The target is a CheW-like domain-containing protein from Haliea sp.

Target sequence: MPAALDALASLRERWRASATPVPVVAPVPTPWRGVRVRLAETWQLFPQSALDAVIPCPAVSRIPGTRPFVMGVASWQGGLIPVLSGECLFGLADAPGPARGYALVVRRRGFHFALTTAELRGPLTLAEEAFTESIPPTAPRAEWCSGSVEFGGQVLAVVDIDRLLSDPRLSDTVLPRPCSEESLS

Starting binder sequence: SWEELVEEMREELPPEIAEGLEKQIENADPEQLEEILNSFYILFFNHPDLYEAFREYVEERRQ

The predicted pose of the binder on its target:
Amino acid sequence: MPAALDALASLRERWRASATPVPVVAPVPTPWRGVRVRLAETWQLFPQSALDAVIPCPAVSRIPGTRPFVMGVASWQGGLIPVLSGECLFGLADAPGPARGYALVVRRRGFHFALTTAELRGPLTLAEEAFTESIPPTAPRAEWCSGSVEFGGQVLAVVDIDRLLSDPRLSDTVLPRPCSEESLS
Amino acid sequence: SWEELVEEMREELPPEIAEGLEKQIENADPEQLEEILNSFYILFFNHPDLYEAFREYVEERRQ
Repeated sequence: MPAALDALASLRERWRASATPVPVVAPVPTPWRGVRVRLAETWQLFPQSALDAVIPCPAVSRIPGTRPFVMGVASWQGGLIPVLSGECLFGLADAPGPARGYALVVRRRGFHFALTTAELRGPLTLAEEAFTESIPPTAPRAEWCSGSVEFGGQVLAVVDIDRLLSDPRLSDTVLPRPCSEESLS
Repeated sequence: SWEELVEEMREELPPEIAEGLEKQIENADPEQLEEILNSFYILFFNHPDLYEAFREYVEERRQ
């Protein structure tokens, strides 16, 4: 048998061995994928498509006099990136805790920042039928949510990153400067 | 003037961070410059003069 055919057979065997068959998961509906994110004691669902990366929470350099949810800046991919406290931004804490665990990198609609979390769990793959438009009245920042999902006996609010990015608390011109009336905001 | 305000406001914006922003702006393409403006204004919440100078500094590099 030619050596090239032996090499190909060996590669195919390793690929089969390393490609353990996925458990019988429904063969590909249009899957929605999300990351389960704990902010303080509340679990929410962030669309995976809205995240640029999930990274270990970086070392943060603090900047004085910022809003409570601003932790500072960190190095990321050769530049600086703002780091925001997820718990504070979602109204679940008055001040950031220690920068630990993992952060969500959002790069979308001209924004690029990291959002800290208390805990992350791996991706959840769901069929479209799992979603409902109802949002628990206790959901933090319910105005940023697009719906909810039942998982593991819990109702998880689904965060819409575009609504978050459009909120004046995040995207507002920070301070009014009445130099002229044209600057009204 | 960004350069003047950075020197005057060293306690509000640490010089190391200002230098890092300047290097990032110098190396940025137009899309990255927009991201910088959108993402970093939040650091200037209490300092509109510094924000306005920052914005002008970025806009000069956009050209």

All structures here are computed, and so is every verdict on whether a change strengthens, weakens or maintains binding; nothing was measured.

## Mutant 1: K23R

What does K23R, in helix 2 of the starting binder, do to predicted affinity?

It rises, and this mutant becomes the best design so far. Neither lysine nor arginine makes a lasting contact with the target, and both are positively charged, so the interface does not explain the gain.

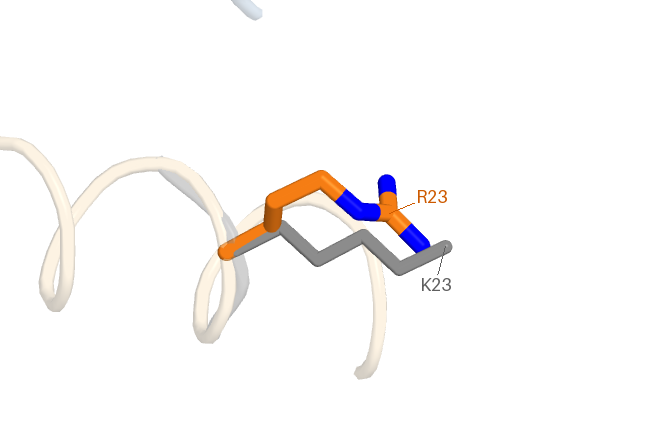
K23R has no target residue near enough to draw; close-ups show the old side chain in gray, the new one in orange and target residues in blue. Throughout, dashed lines are the polar contacts of just the one model drawn; the text counts only contacts that most of the models share.

## Mutant 2: E35N/N46S/R55N

How does the best design so far respond to E35N/N46S/R55N?

It becomes far less likely to bind, by the model, and the substitutions are dropped. In helix 3, the binder's E35 formed a salt bridge with target R107 and lay against target G110 and H112. Its loop residue N46 hydrogen-bonded to the backbone of target G65, while R55, in helix 4, had no regular partner.

The mutant cannot be placed reliably on the target. Losing the salt bridge is a plausible cause, but this trial cannot separate the three substitutions.

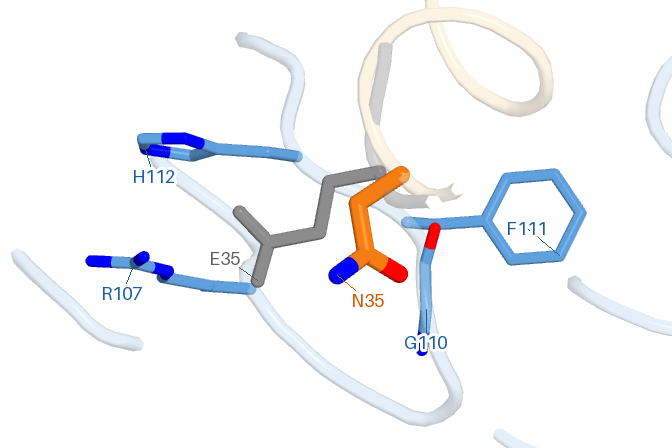
E35N beside target R107, G110, F111 and H112, with the mutant overlaid on the earlier design's pose.

## Mutant 3: E35Q

What happens with E35Q alone?

Predicted affinity falls sharply, so E35 stays. Glutamine has nearly the shape of glutamate and still hydrogen-bonds to target R107, but it is neutral and cannot form a salt bridge. The contacts with target G110 and H112 also disappear. This suggests that the negative charge itself matters.

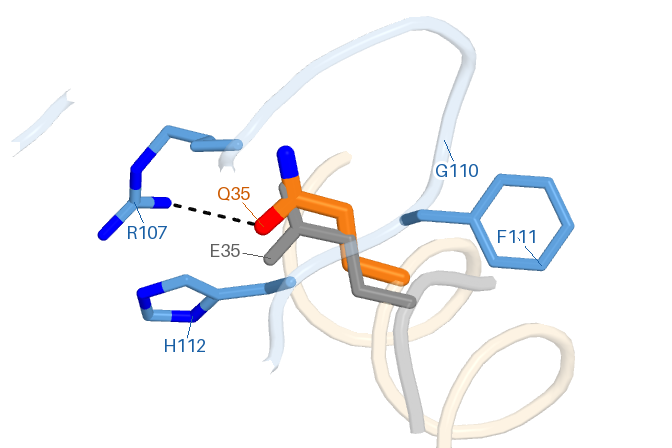
E35Q with target R107, G110, F111 and H112.

## Mutant 4: E35K

How does E35K compare with the best design so far?

It ranks far lower and is discarded. Lysine puts a positive charge where glutamate paired with the target's positive R107, and the model finds no trustworthy binding arrangement. Repulsion probably adds to the cost of the missing salt bridge.

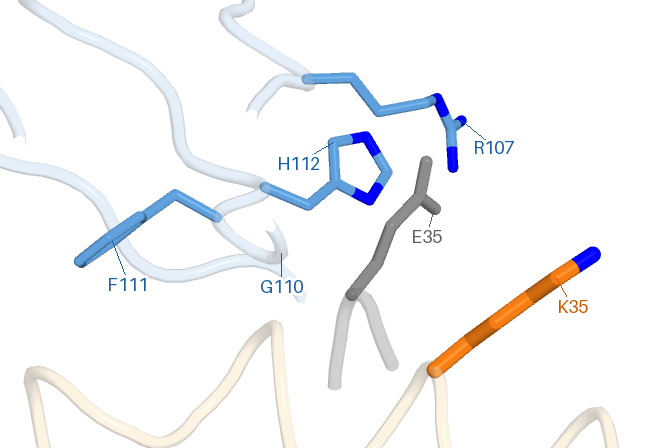
E35K near target R107, G110, F111 and H112.

## Mutant 5: E35Y

What is the effect of E35Y?

Predicted affinity is lower, though the drop is smaller than with glutamine or lysine, and E35 is again retained. The tyrosine spreads across target R107, R108, G110, F111 and H112. Elsewhere, binder I42 gains contacts with target R67 and F111 but leaves V70, while binder Q24 and F40 stop pressing against target L80 and I81, respectively. Broad aromatic contact seems to make up only partly for the lost charge pair.

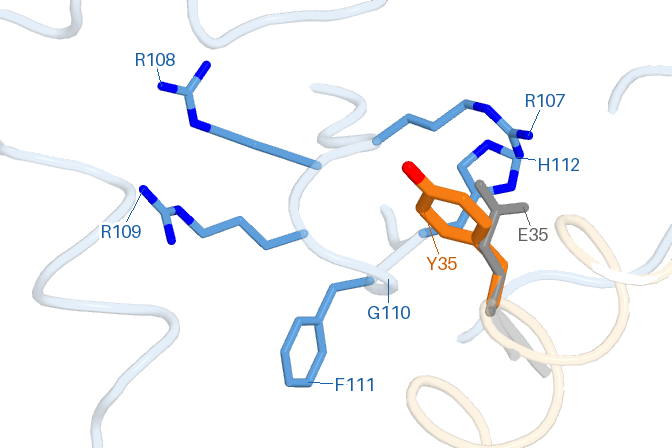
E35Y alongside target R107, R108, R109, G110, F111 and H112.

## Mutant 6: L43I

What follows from L43I, in helix 3?

Predicted affinity rises substantially, and the best design so far now carries K23R/L43I. Leucine touched target I63 and V73; isoleucine keeps I63 and trades V73 for P82. The binder's L13, P14 and I17 also pick up target I63, P64 and S61, respectively, although binder L21 leaves target L80 and contact with target G110 thins.

The two side chains are equally large and both hydrophobic, but isoleucine branches closer to the backbone. That shape may fit this nonpolar patch better and let nearby parts of the binder settle against it.

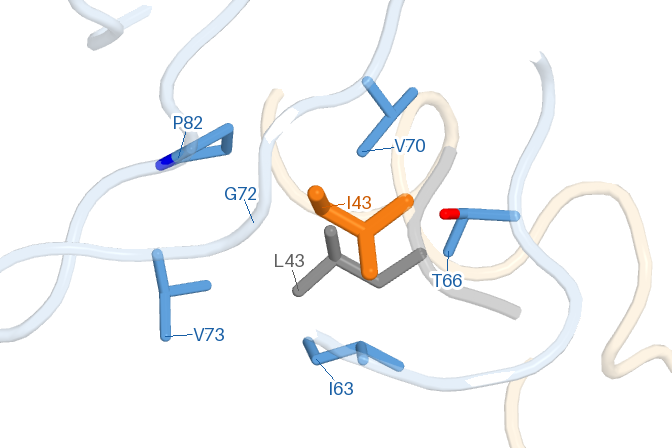
L43I among target I63, T66, V70, G72, V73 and P82.

## Mutant 7: E56D

Does E56D, in helix 4, alter predicted affinity?

It stays about level, and the substitution is not adopted. Aspartate shortens the side chain and preserves its charge. Neither residue engages the target consistently, so there is little at the interface to disturb.

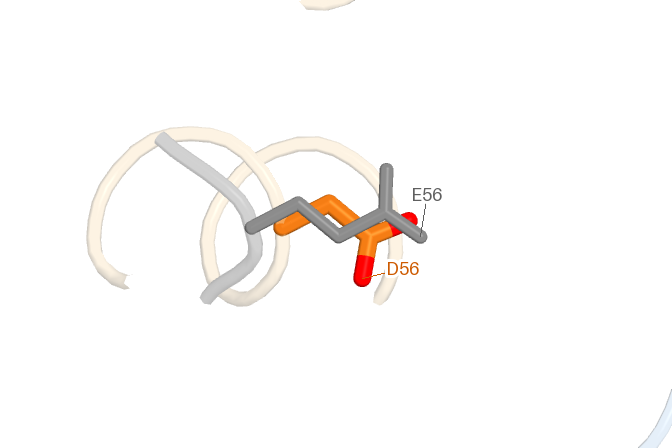
E56D, with no target residue close enough to show.

## Mutant 8: I43F

How does the design fare with I43F?

The substitution is predicted to be very harmful, so I43 remains. Phenylalanine keeps the contacts with target I63 and P82 and adds T66 and V70. Binder L21 and N46 also gain contacts, but I42 loses its backbone hydrogen bond to target R67 and its contact with target F111, and binder Y41 parts from target D172.

The ring may be too bulky, nudging its helix neighbours out of place. A side chain that touches more of the target does not necessarily improve the whole interface.

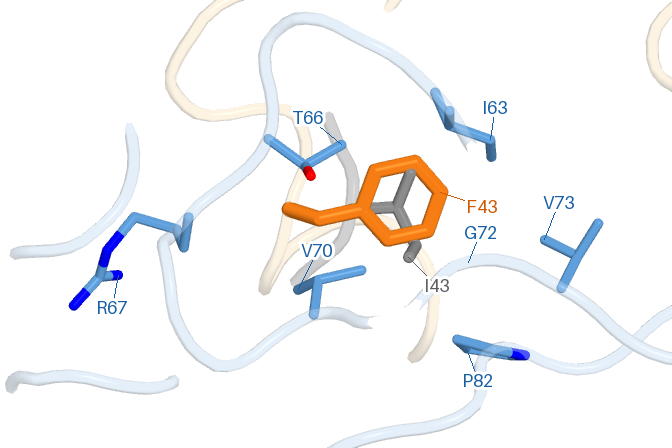
I43F surrounded by target I63, T66, R67, V70, G72, V73 and P82.

## Mutant 9: Q24L/I43L/R55E

Where does Q24L/I43L/R55E rank?

It ranks far below the best design so far and is set aside, with no dependable pose to inspect. In helix 2, binder Q24 lay against target G79 and L80 and hydrogen-bonded to the L80 backbone, which a leucine side chain cannot do. I43L undoes the earlier favorable substitution, and R55E reverses a charge that had no steady target partner.

Earlier designs docked with L43, so that reversal alone seems insufficient to explain the lost pose. The share of each substitution is unknown.

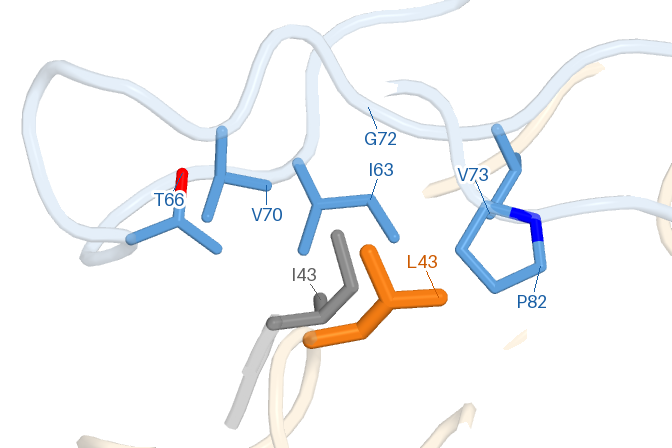
I43L with target I63, T66, V70, G72, V73 and P82.

## Mutant 10: Q24E

What does Q24E do on its own?

It is predicted to be harmless but brings no clear gain, so Q24 stays. Glutamate retains the contact with target G79 and the hydrogen bond to the L80 backbone, while no longer resting against L80. Elsewhere, binder L21, E35 and N38 gain contacts as L13, P14 and S39 lose some. Keeping a polar group that can reach the target backbone may be what makes the swap tolerable.

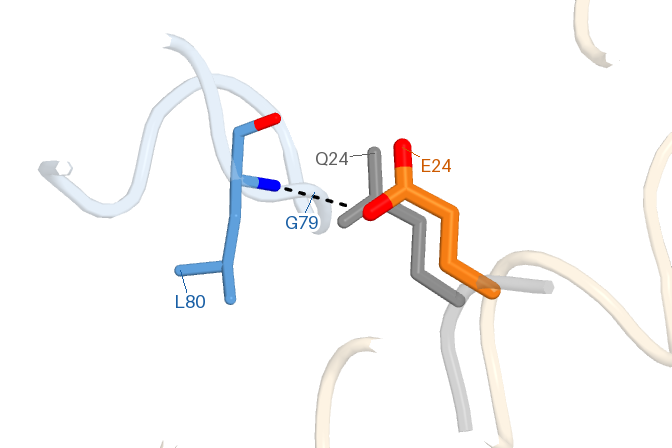
Q24E next to target G79 and L80.

## Mutant 11: I42R

How does the model respond to I42R, in helix 3?

Predicted affinity drops steeply, and the mutant is rejected. Binder I42 sat against target F69, L84, F111 and L170, with its backbone hydrogen-bonded to target R67. Arginine instead reaches target S171 and bonds to its backbone. The whole pose shifts, and despite gains around target G110 and F111, binder P14 and I17 lose contacts with target S61, I63 and P64. A long, charged side chain appears poorly suited to the hydrophobic cluster that held isoleucine.

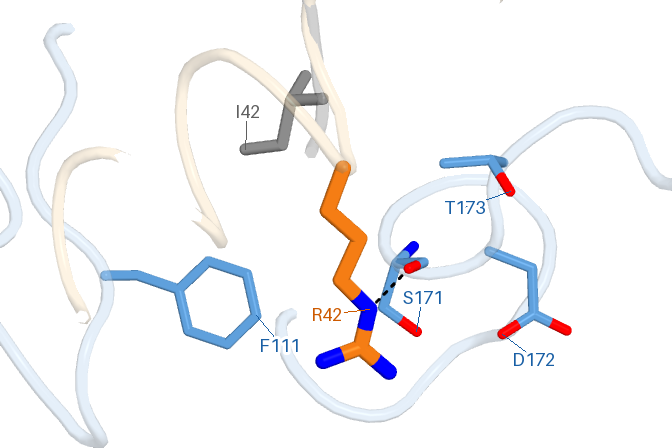
I42R with target F111, S171, D172 and T173, the old binder overlaid on the new pose.

## Mutant 12: R55Y

What comes of R55Y, in helix 4?

The mutant ranks about the same and is not carried forward. Tyrosine reaches target P178, whereas arginine had no lasting contact. Binder L21, E35 and N38 gain contacts too, but L13, P14 and I17 lose some along the target's S61 to P64 loop. These changes may roughly cancel.

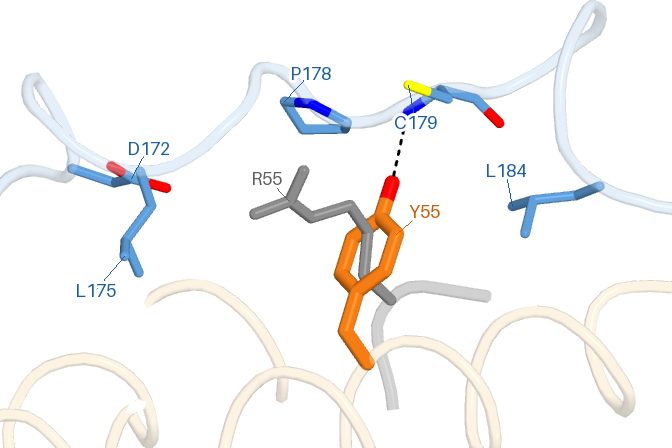
R55Y near target D172, L175, P178, C179 and L184.

## Mutant 13: F45Y

Does F45Y, in helix 3, change the likelihood of binding?

By the model it hardly does, and F45 is kept. Both rings lie against target R67, a common pairing of aromatic and arginine side chains. The added hydroxyl finds no steady partner, so the ring probably does the work.

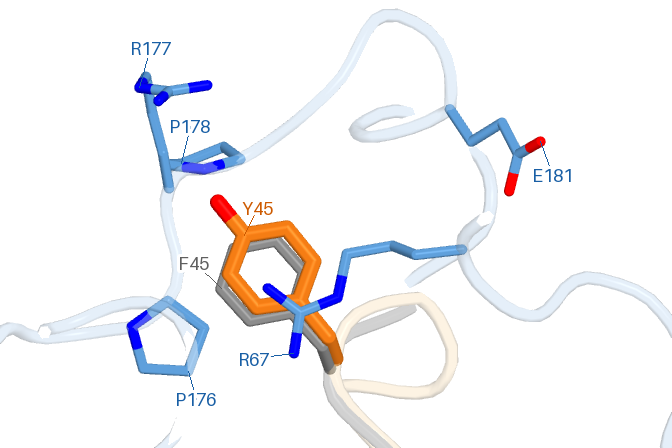
F45Y with target R67, P176, R177, P178 and E181.

## Mutant 14: I17V/I42P/H47F

What is the result of I17V/I42P/H47F?

Predicted affinity is higher, and all three substitutions join the best design so far. In helix 2, the smaller V17 keeps target I63 and V73 but gives up S61. P42 still touches target F69 and L170, though no longer L84 or F111. It also keeps the backbone hydrogen bond to target R67, since proline's carbonyl can still accept one. In the loop after helix 3, H47's bond to the backbone of target P64 gives way to F47's contacts with target I63 and T66.

Binder P14, N38 and I43 gain target I63, F111 and V70, respectively, while E35 lies less closely against target R107 but keeps the salt bridge. Fuller nonpolar coverage of target I63 could explain the rise, but no single substitution can be credited.

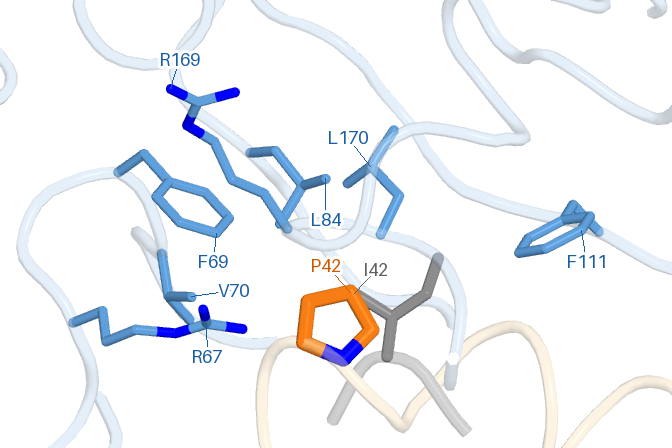
I42P amid target R67, F69, V70, L84, F111, R169 and L170.

## Mutant 15: L21I/N38S/N46S

How does L21I/N38S/N46S affect the design?

Predicted affinity is essentially unchanged, and none of the three is kept. In helix 2, residue 21 only grazes target L80 as either leucine or isoleucine. In helix 3, N38 hydrogen-bonded to the backbone of target G110 and touched F111, whereas S38 merely brushes these and L170. S46 preserves the bond to the backbone of target G65, suggesting that a small polar residue suffices there. Elsewhere, binder S39 gains contact with target H112 and binder L13 leaves target I63.

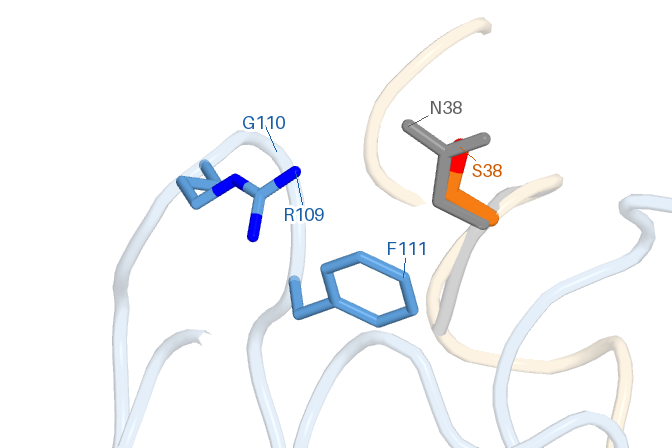
N38S beside target R109, G110 and F111.

## Mutant 16: E52D

What difference does E52D, in helix 4, make?

The mutant ranks about level with the best design so far, which keeps E52. The charge is conserved and neither side chain holds on to the target, consistent with a position outside the interface.

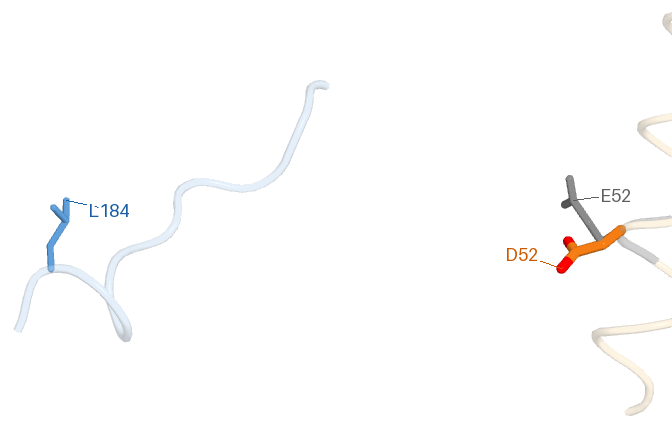
E52D near target L184.

## Mutant 17: N38Y

What happens to predicted affinity with N38Y?

It holds roughly steady, so N38 remains. Tyrosine gives up the hydrogen bond to the backbone of target G110 and the contact with F111, and rests against target G110 and L175 instead. Together with the mutant containing serine here, this suggests that the bond is dispensable.

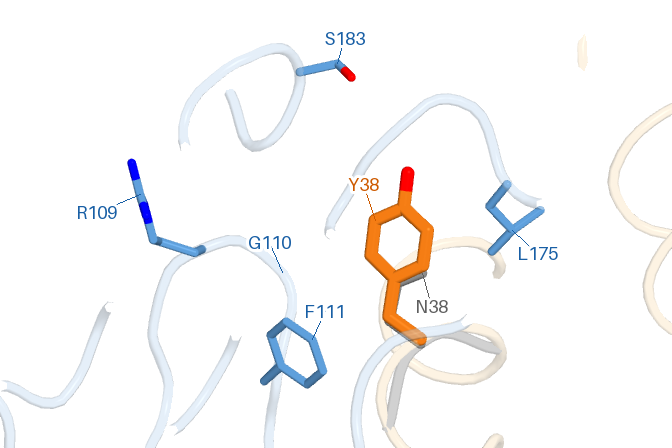
N38Y with target R109, G110, F111, L175 and S183.

## The final design

Mutant 14 is the best overall. It carries I17V/K23R/I42P/L43I/H47F, ranks far higher than the starting binder and has a confidently predicted interface.

Final binder sequence: SWEELVEEMREELPPEVAEGLERQIENADPEQLEEILNSFYPIFFNFPDLYEAFREYVEERRQ

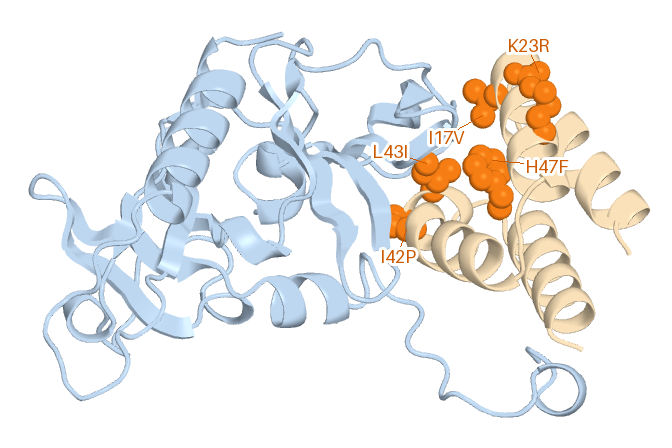
The whole final complex, with the target in pale blue, the binder in pale orange and side chains that differ from the start as orange spheres.

## What this target wants from a binder

The predictions favor a closely fitted hydrophobic core on helix 3. Binder position 43 does best with isoleucine, which meets target I63, V70 and P82; leucine and phenylalanine rank far lower. Position 42 suits a compact nonpolar residue, isoleucine or proline in the designs tried, facing target F69 and L170. Binder L13, P14, V17 and F47 gather around target I63. Binder F40 covers target V73 and L80 to P82, and Y41 and Y51 meet target D172, though these three were never varied.

Among polar contacts, the predictions most clearly favor glutamate at binder position 35, paired with target R107. Binder Q24, S39 and N46 hydrogen-bond to the target backbone, with glutamate tolerated at 24 and serine at 46. Either phenylalanine or tyrosine serves at 45, against target R67. Positions 21, 38, 52, 55 and 56 show some latitude, and arginine is favored at 23 for reasons the contacts do not reveal.

By the model, the changes to avoid are removing or reversing the negative charge at 35, putting arginine at 42 and crowding 43 with an aromatic ring.